Side-chain swaps in a minibinder against a neutral zinc metallopeptidase

The target was a neutral zinc metallopeptidase from Pseudomonadota.

Target sequence, possibly a single domain: MLYETAPTAEDILGLAEACIARLPQQMRTAADAVRIIVEDYAEDEILDEMKIQDALELSGLYSGVPLIHESVTHPSIQQPLVYLYRLPILFEWAARGDVTLDELVAHVTIHEYGHHFGWSDEEMHRLLDSMD

Starting binder sequence: SKAIKKEFRRQVKQLHNQVQNYGILVLMNDEIEKEELFKQLRKTIKRLEKVEEAQKKHEKGELSDEKLAKMIKKLQKEVAGLKEAYRKAVN

The predicted pose of the binder on its target:
Amino acid sequence: MLYETAPTAEDILGLAEACIARLPQQMRTAADAVRIIVEDYAEDEILDEMKIQDALELSGLYSGVPLIHESVTHPSIQQPLVYLYRLPILFEWAARGDVTLDELVAHVTIHEYGHHFGWSDEEMHRLLDSMD
Amino acid sequence: SKAIKKEFRRQVKQLHNQVQNYGILVLMNDEIEKEELFKQLRKTIKRLEKVEEAQKKHEKGELSDEKLAKMIKKLQKEVAGLKEAYRKAVN
Repeated sequence: MLYETAPTAEDILGLAEACIARLPQQMRTAADAVRIIVEDYAEDEILDEMKIQDALELSGLYSGVPLIHESVTHPSIQQPLVYLYRLPILFEWAARGDVTLDELVAHVTIHEYGHHFGWSDEEMHRLLDSMD
Repeated sequence: SKAIKKEFRRQVKQLHNQVQNYGILVLMNDEIEKEELFKQLRKTIKRLEKVEEAQKKHEKGELSDEKLAKMIKKLQKEVAGLKEAYRKAVN
């Protein structure tokens, strides 16, 4: 994908949504319950809680109760959220030089959705490979 | 030979993409101090152009493997410097 101007939050959101739309149909209803929010950086409070000093190091965050835990203890009354952080993502894209923005956004998105679905690292890699 | 030429193409393409993407990132970020970044970006762009010209000569047999590898390594170091300059400007 060629960018003549700087990728916007809307561009990143579109790439993430396109990634989720490529998930197997069985996952799509549960995936549609998750809201994606794109922001330039994580809030300072979040970075402090995670003990991250460099805002450029946090590219995504899952906020919610994973599905496996919802069925056992406390049903969540809040919508699951995936945050994608635009400037950290673009910084990694520039630093890498060997991935497209589409590929990088897909990687970050699947990783954060993995927290919601309880995917293993191996399952996440398999899903990402299938999207290529 | 073929394998070496293929690896040099990969490295130069990656460096080209890094410089281009940093250029985009620097231009789009109005909230950072840009003076040092622009200076380093201009220097890095000029070195990339020289490396790309050298790669063309290398594919014609007009430049040694050792010379091109050295030029690529120097550009890699400058791109790493650009990365750190951007990180400093954001913080």

All structures and binding outcomes described here were predicted by computer, and none was measured.

Step 1 made two swaps in the starting binder, Q18I and R87L. The predicted verdict was greatly reduced binding. Binder Q18, on helix 1, had hydrogen-bonded to the backbone of target A95, and binder R87, on helix 3, had formed a salt bridge with target D54. Neither aliphatic replacement could supply such a bond, and the variant could not be placed reliably on the target. The effects of the two swaps could not be separated. The starting design remained the baseline.

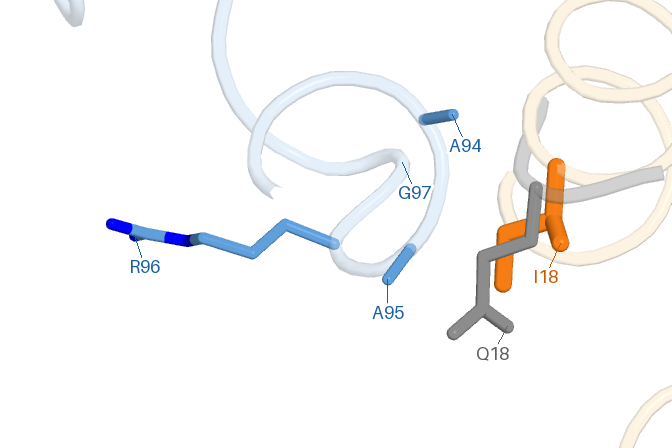
Q18I near target A94, A95, R96 and G97, with the old side chain gray, the new one orange and target residues blue. In every panel, a dashed line is a polar contact in that particular model; the discussion ignores those that don't recur across predictions.

Step 2, N21L on helix 1, was predicted to strongly disfavor complex formation. The asparagine had rested against target W93 and A94, whereas the leucine variant had no dependable binding arrangement. The two side chains are similar in size, so the nearby target backbone may have needed a polar neighbor. The swap was dropped.

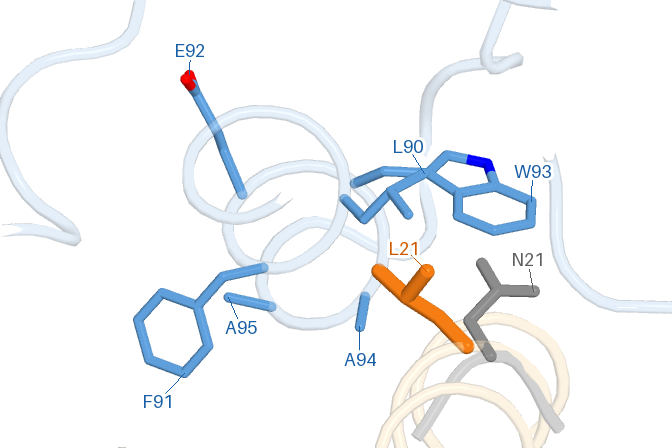
N21L with the variant laid onto the earlier design's pose, beside target residues L90 through A95.

Step 3 was K83L on helix 3, and its computed status was affinity greatly improved over the baseline. The lysine had touched target F91 and A95, and leucine reached A94 as well. Binder I24 also picked up target W93, while binder Y22 lost target F91, A94 and A95. Burying a charge against nonpolar side chains is costly, so removing the lysine may have mattered more than the added packing. This variant became the baseline.

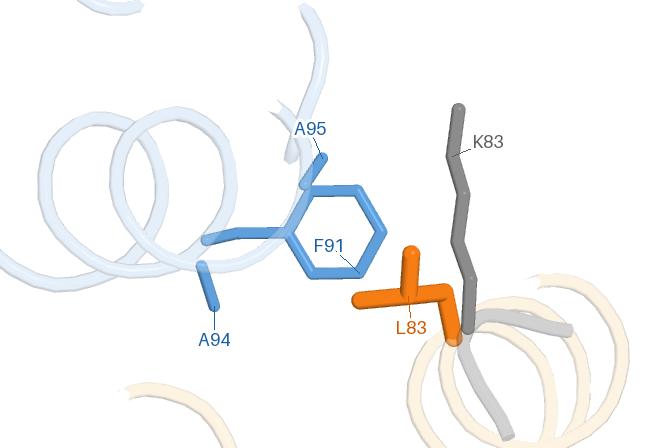
K83L with target F91, A94 and A95.

Step 4 tested N91K at the binder's C-terminus. If this swap were made, binding would be expected to stay about the same. The asparagine had hydrogen-bonded to target D54, while lysine found no lasting partner, and binder R87 also lost its packing against D54. The terminal hydrogen bond therefore seemed to contribute little. The baseline kept N91.

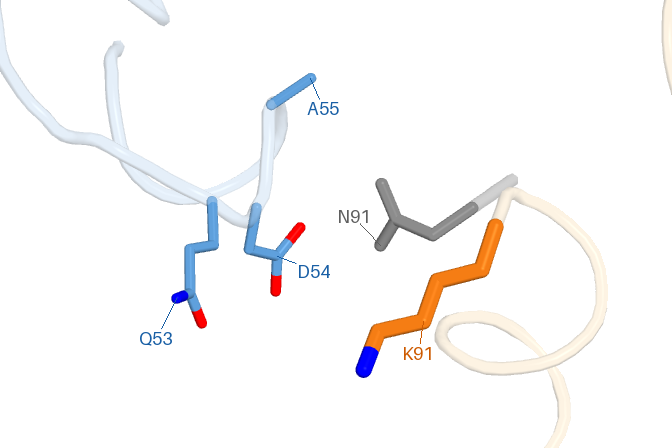
N91K with target Q53, D54 and A55.

In step 5, with H16K in place on helix 1, modelled binding stayed about level. Neither side chain engaged the target consistently, which probably explained the tolerance. Farther along the helix, binder I24 traded target A6 for P7, and binder M28 also reached P7, to no evident effect. The swap was not kept.

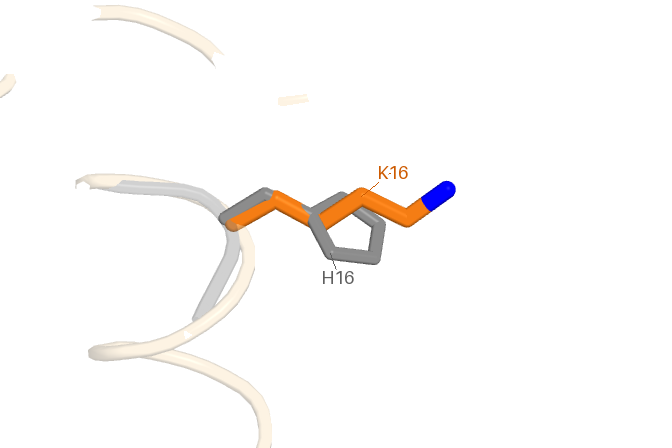
H16K, with no target residue near enough to draw.

Step 6 was L27V, and the model's guess was that it left binding essentially unchanged. Both residues lay against target Y3 from near the end of helix 1, and no other contact changed. The shorter hydrophobic side chain was apparently enough to meet the tyrosine. L27 stayed in the baseline.

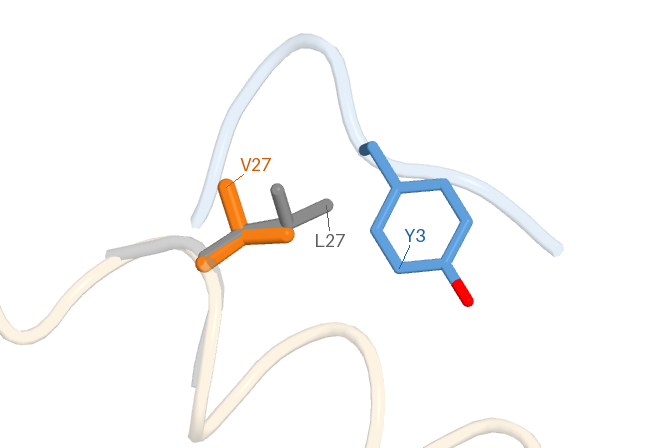
L27V with target Y3.

Step 7 combined L25M and N91Y, and the computed verdict was much weaker binding. On helix 1, methionine kept the leucine's contacts with target L90 and F91 and added A94. At the terminus, tyrosine still hydrogen-bonded to target D54 but no longer packed against it. Binder I24 lost target A6 and binder Y86 lost target L56, while binder M28 gained target P7. The hydrophobic faces may have fitted together less well, but neither swap was tested alone. Both were discarded.

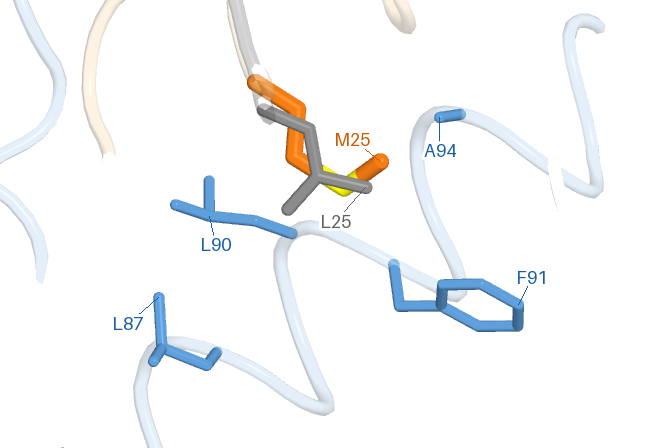
L25M with target L87, L90, F91 and A94.

Step 8, I45E on helix 2, likely favored complex formation, according to the prediction. Neither isoleucine nor glutamate held a steady contact with the target in this comparison, and the only addition was a hydrogen bond from binder N91 to the backbone of target A55. The contacts did not readily explain the gain. I45E joined K83L in the baseline.

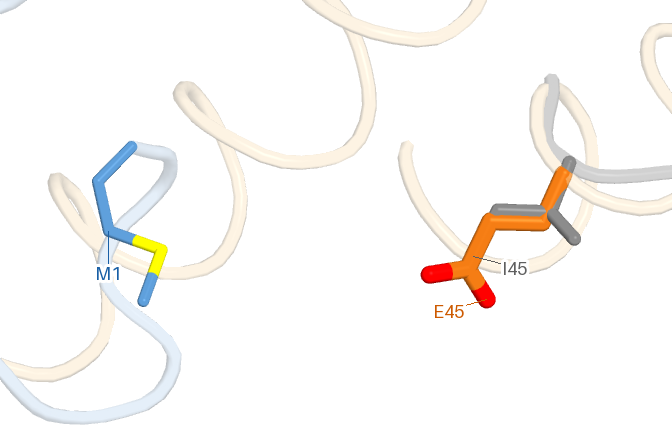
I45E with target M1.

Step 9 was Q18H, and its predicted status was affinity sharply diminished versus the baseline. Glutamine had hydrogen-bonded to the backbone of target A95. Histidine bonded to the backbones of both A94 and A95 and pressed against target A95, R96 and G97, so a tally of contacts would have been misleading. Possibly the rigid ring suited the end of this target helix less well than a flexible amide did. Q18 was retained.

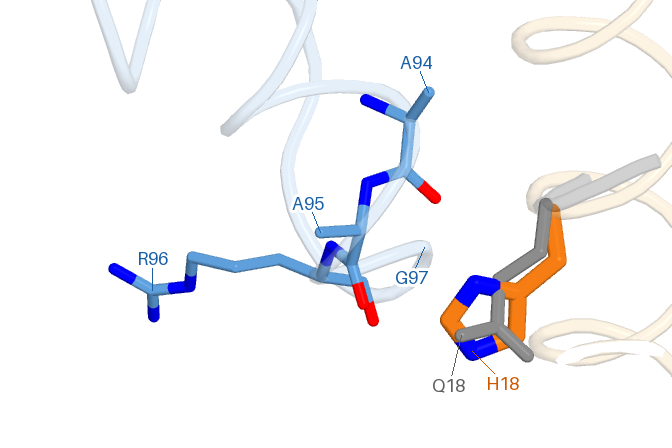
Q18H with target A94, A95, R96 and G97.

Step 10 paired M28A on helix 1 with S64P in a loop. If both were made, binding would be expected to improve. Methionine had lain across target A6, R86, L87 and L90. Alanine gave up that packing, and its backbone hydrogen-bonded to target R86. Binder N29 now touched target L87 and binder E45 hydrogen-bonded to target Y3, while binder N91 lost its packing on target D54 and its bond to A55.

The smaller residue may have let the helix end settle closer. Position 64 had no lasting target contact in either form, though proline could have stiffened the loop. The credit could not be divided, and both swaps entered the baseline.

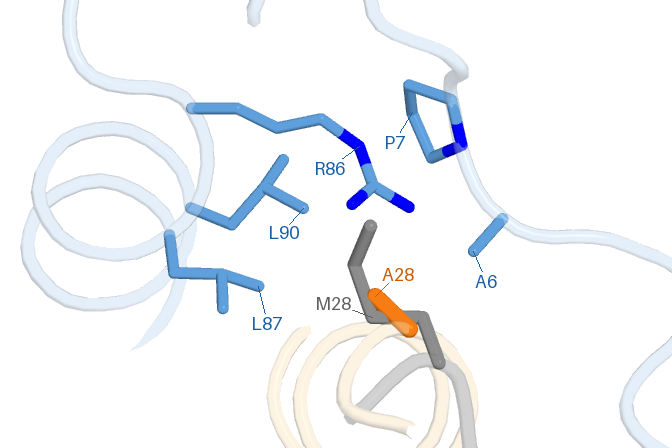
M28A with target A6, P7, R86, L87 and L90.

In step 11, with V90E in place on helix 3, predicted binding held roughly level. Valine had touched target Y41 and L56. Glutamate lost L56 but stayed against Y41 and hydrogen-bonded to it, while binder N29 lost its own bond to that tyrosine. This looked like an even exchange, and the baseline kept V90.

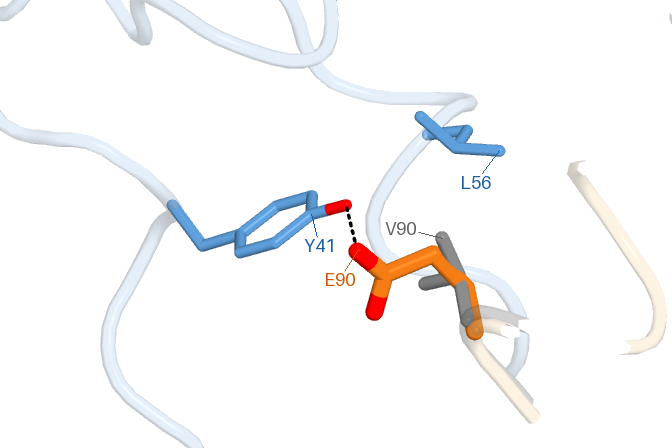
V90E with target Y41 and L56.

Step 12 was R87K, and the model's guess was that it weakened binding severely. Arginine had formed a salt bridge with target D54 while lying against target L56 and F91. With lysine the binder adopted a different pose, in which the new side chain only grazed target E4. Positive charge alone was evidently insufficient, perhaps because lysine lacks the flat, hydrogen-bonding end group of arginine. The swap was rejected.

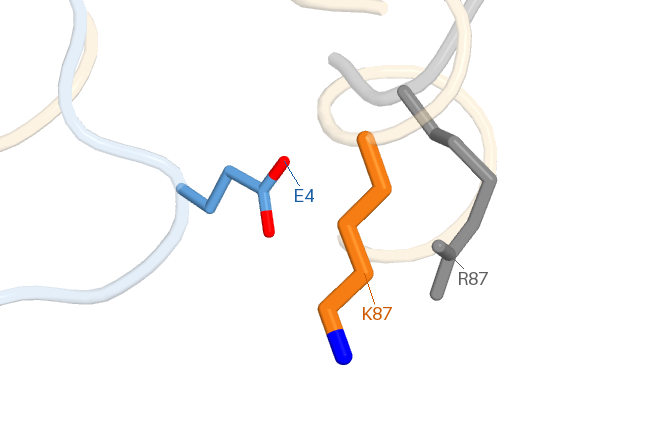
R87K with target E4, the old binder laid onto the new pose.

Step 13 tried R87H, and the predicted verdict was essentially unchanged binding. Histidine replaced the salt bridge with a hydrogen bond to target D54 and stayed against D54 and L56, though it did not reach target F91. Taken with the lysine result, this suggested that a planar polar group mattered more here than a full charge. R87 remained in the baseline.

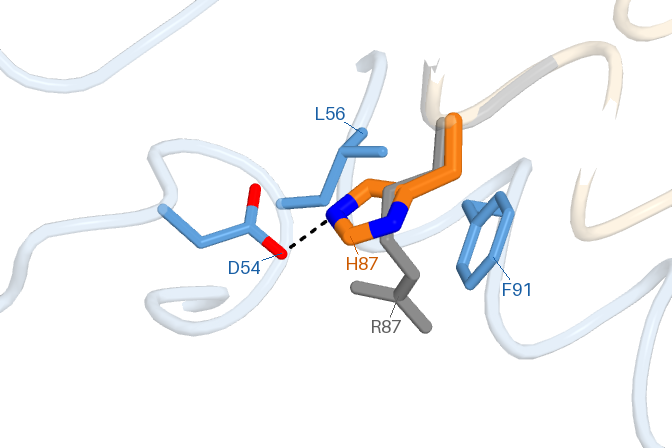
R87H with target D54, L56 and F91.

Step 14, L83Y, was predicted to weigh heavily against complex formation. Leucine had covered target F91, A94 and A95, but the tyrosine variant gave no trustworthy complex from which to read contacts. The long, rigid side chain with its hydroxyl tip may have been hard to accommodate on that patch. L83 was kept.

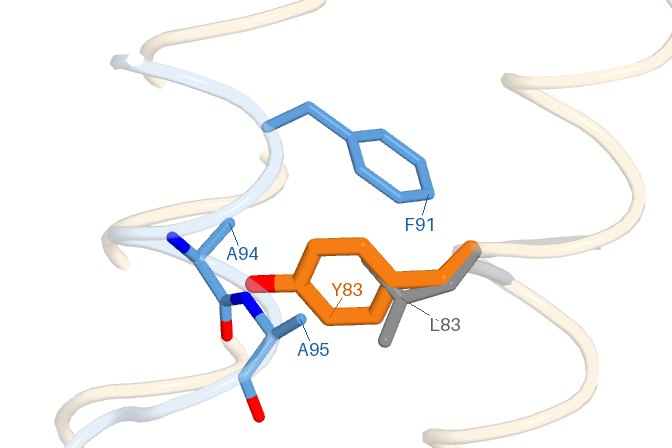
L83Y with target F91, A94 and A95, the variant laid onto the earlier design's pose.

Step 15 combined N21R and L27Q, and its computed status was affinity roughly retained from the baseline. Arginine kept the contacts with target W93 and A94, reached G97, and hydrogen-bonded to the backbones of W93 and V99. Glutamine stayed against target Y3, lost T5, and bonded to the backbones of Y3 and E4. Among other shifts, binder A28 lost its bond to target R86 and binder L83 lost target A94. Those losses, and the cost of taking polar groups out of water, may have offset the new bonds. Neither swap was carried forward.

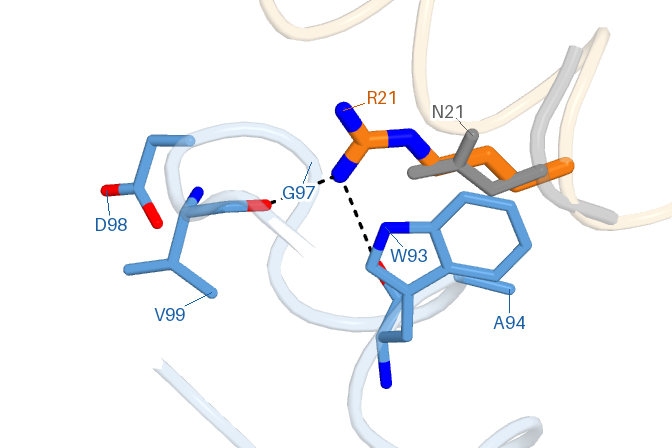
N21R with target W93, A94, G97, D98 and V99.

Step 16 tested L83F. If it were made, predicted binding would be largely untouched. Phenylalanine covered target F91, A94 and A95 just as leucine had, while binder Q18 gained packing on A95 and binder L25 on A94. Since an aromatic ring fitted, the hydroxyl became the likelier cause of the tyrosine result. The baseline kept leucine.

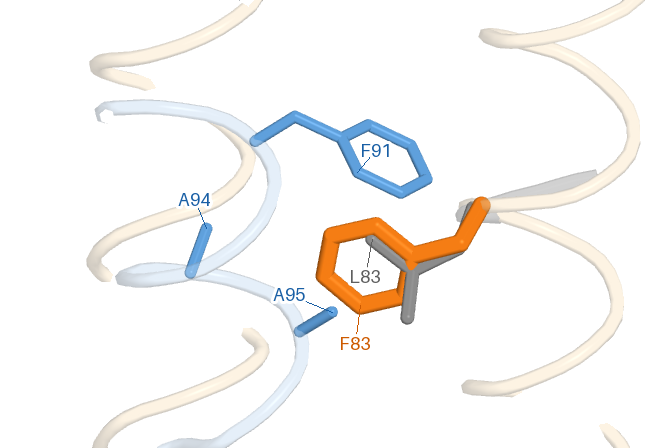
L83F with target F91, A94 and A95.

In step 17, with N21S and L83N in place, modelled binding stayed about level. Serine preserved the contacts with target W93 and A94. Asparagine at binder position 83 touched only target F91, but binder Y22 returned to target A94 and A95 and may have compensated. At least in this pairing, position 83 tolerated a small, uncharged polar residue. The baseline did not change.

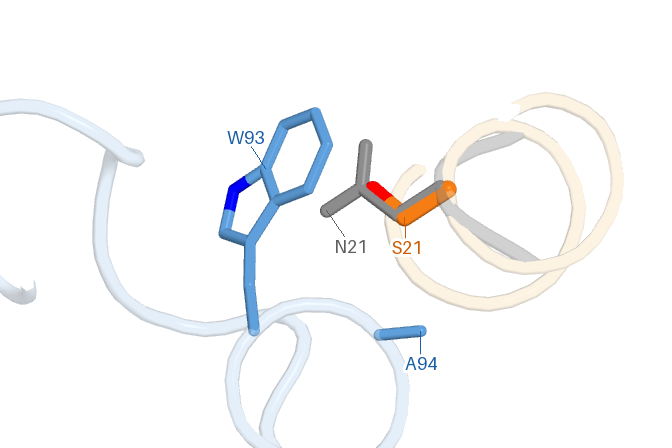
N21S with target W93 and A94.

Step 18 was N21R alone, and the model's guess was that binding remained much the same. Arginine again added backbone hydrogen bonds to target W93 and V99 and a contact with G97. Binder N91 regained its packing on target D54 and its bond to A55, while binder L83 lost target A94. The extra bonds brought no clear benefit even without L27Q, and the swap was not kept.

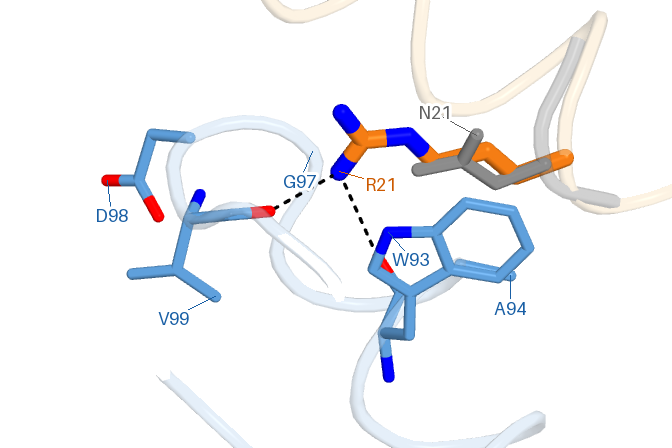
N21R as a single swap, with target W93, A94, G97, D98 and V99.

The best design overall was the baseline from step 10, which carried M28A, I45E, S64P and K83L. It was predicted to bind far better than the starting design, and its interface was modelled with confidence.

Final binder sequence: SKAIKKEFRRQVKQLHNQVQNYGILVLANDEIEKEELFKQLRKTEKRLEKVEEAQKKHEKGELPDEKLAKMIKKLQKEVAGLLEAYRKAVN

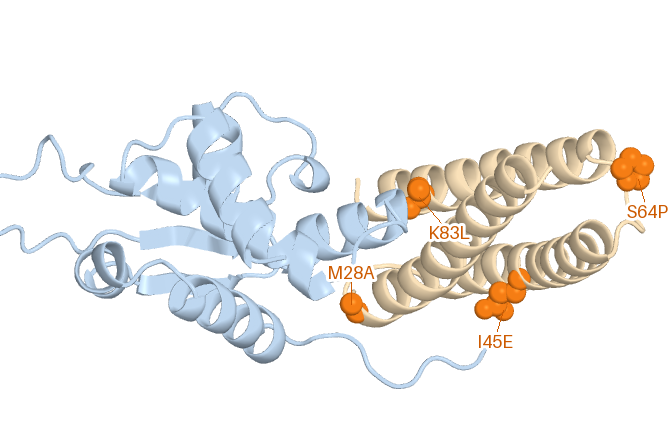
The whole final complex, with the target pale blue, the binder pale orange and the side chains that differ from the start as orange spheres.

Overall, the predictions favored a binder that covered the target helix from L90 to A95 with its own helices 1 and 3. Binder I24, L25 and L83 formed the nonpolar center, and binder Y86 and V90 extended it to target L56. Position 83 was best served by an uncharged residue of suitable length: leucine, phenylalanine or, alongside N21S, asparagine. Lysine and tyrosine were the residues to avoid there.

Around that center, the predictions favored particular polar groups. Binder position 18 preferred glutamine to histidine against the backbone of target A95. Position 21 accepted asparagine, arginine or, in a paired swap, serine, but not leucine. Position 87 needed to face target D54 with arginine or histidine, and lysine was no substitute. Alanine at 28 and proline at 64 were favored as a pair, and so was glutamate alone at 45, which met target Y3 in the final model. The pairs Q18I with R87L and L25M with N91Y were strongly disfavored. Binder positions 16, 27 and 90 tolerated the swaps tried, and extra contacts or hydrogen bonds alone were a poor guide to predicted affinity.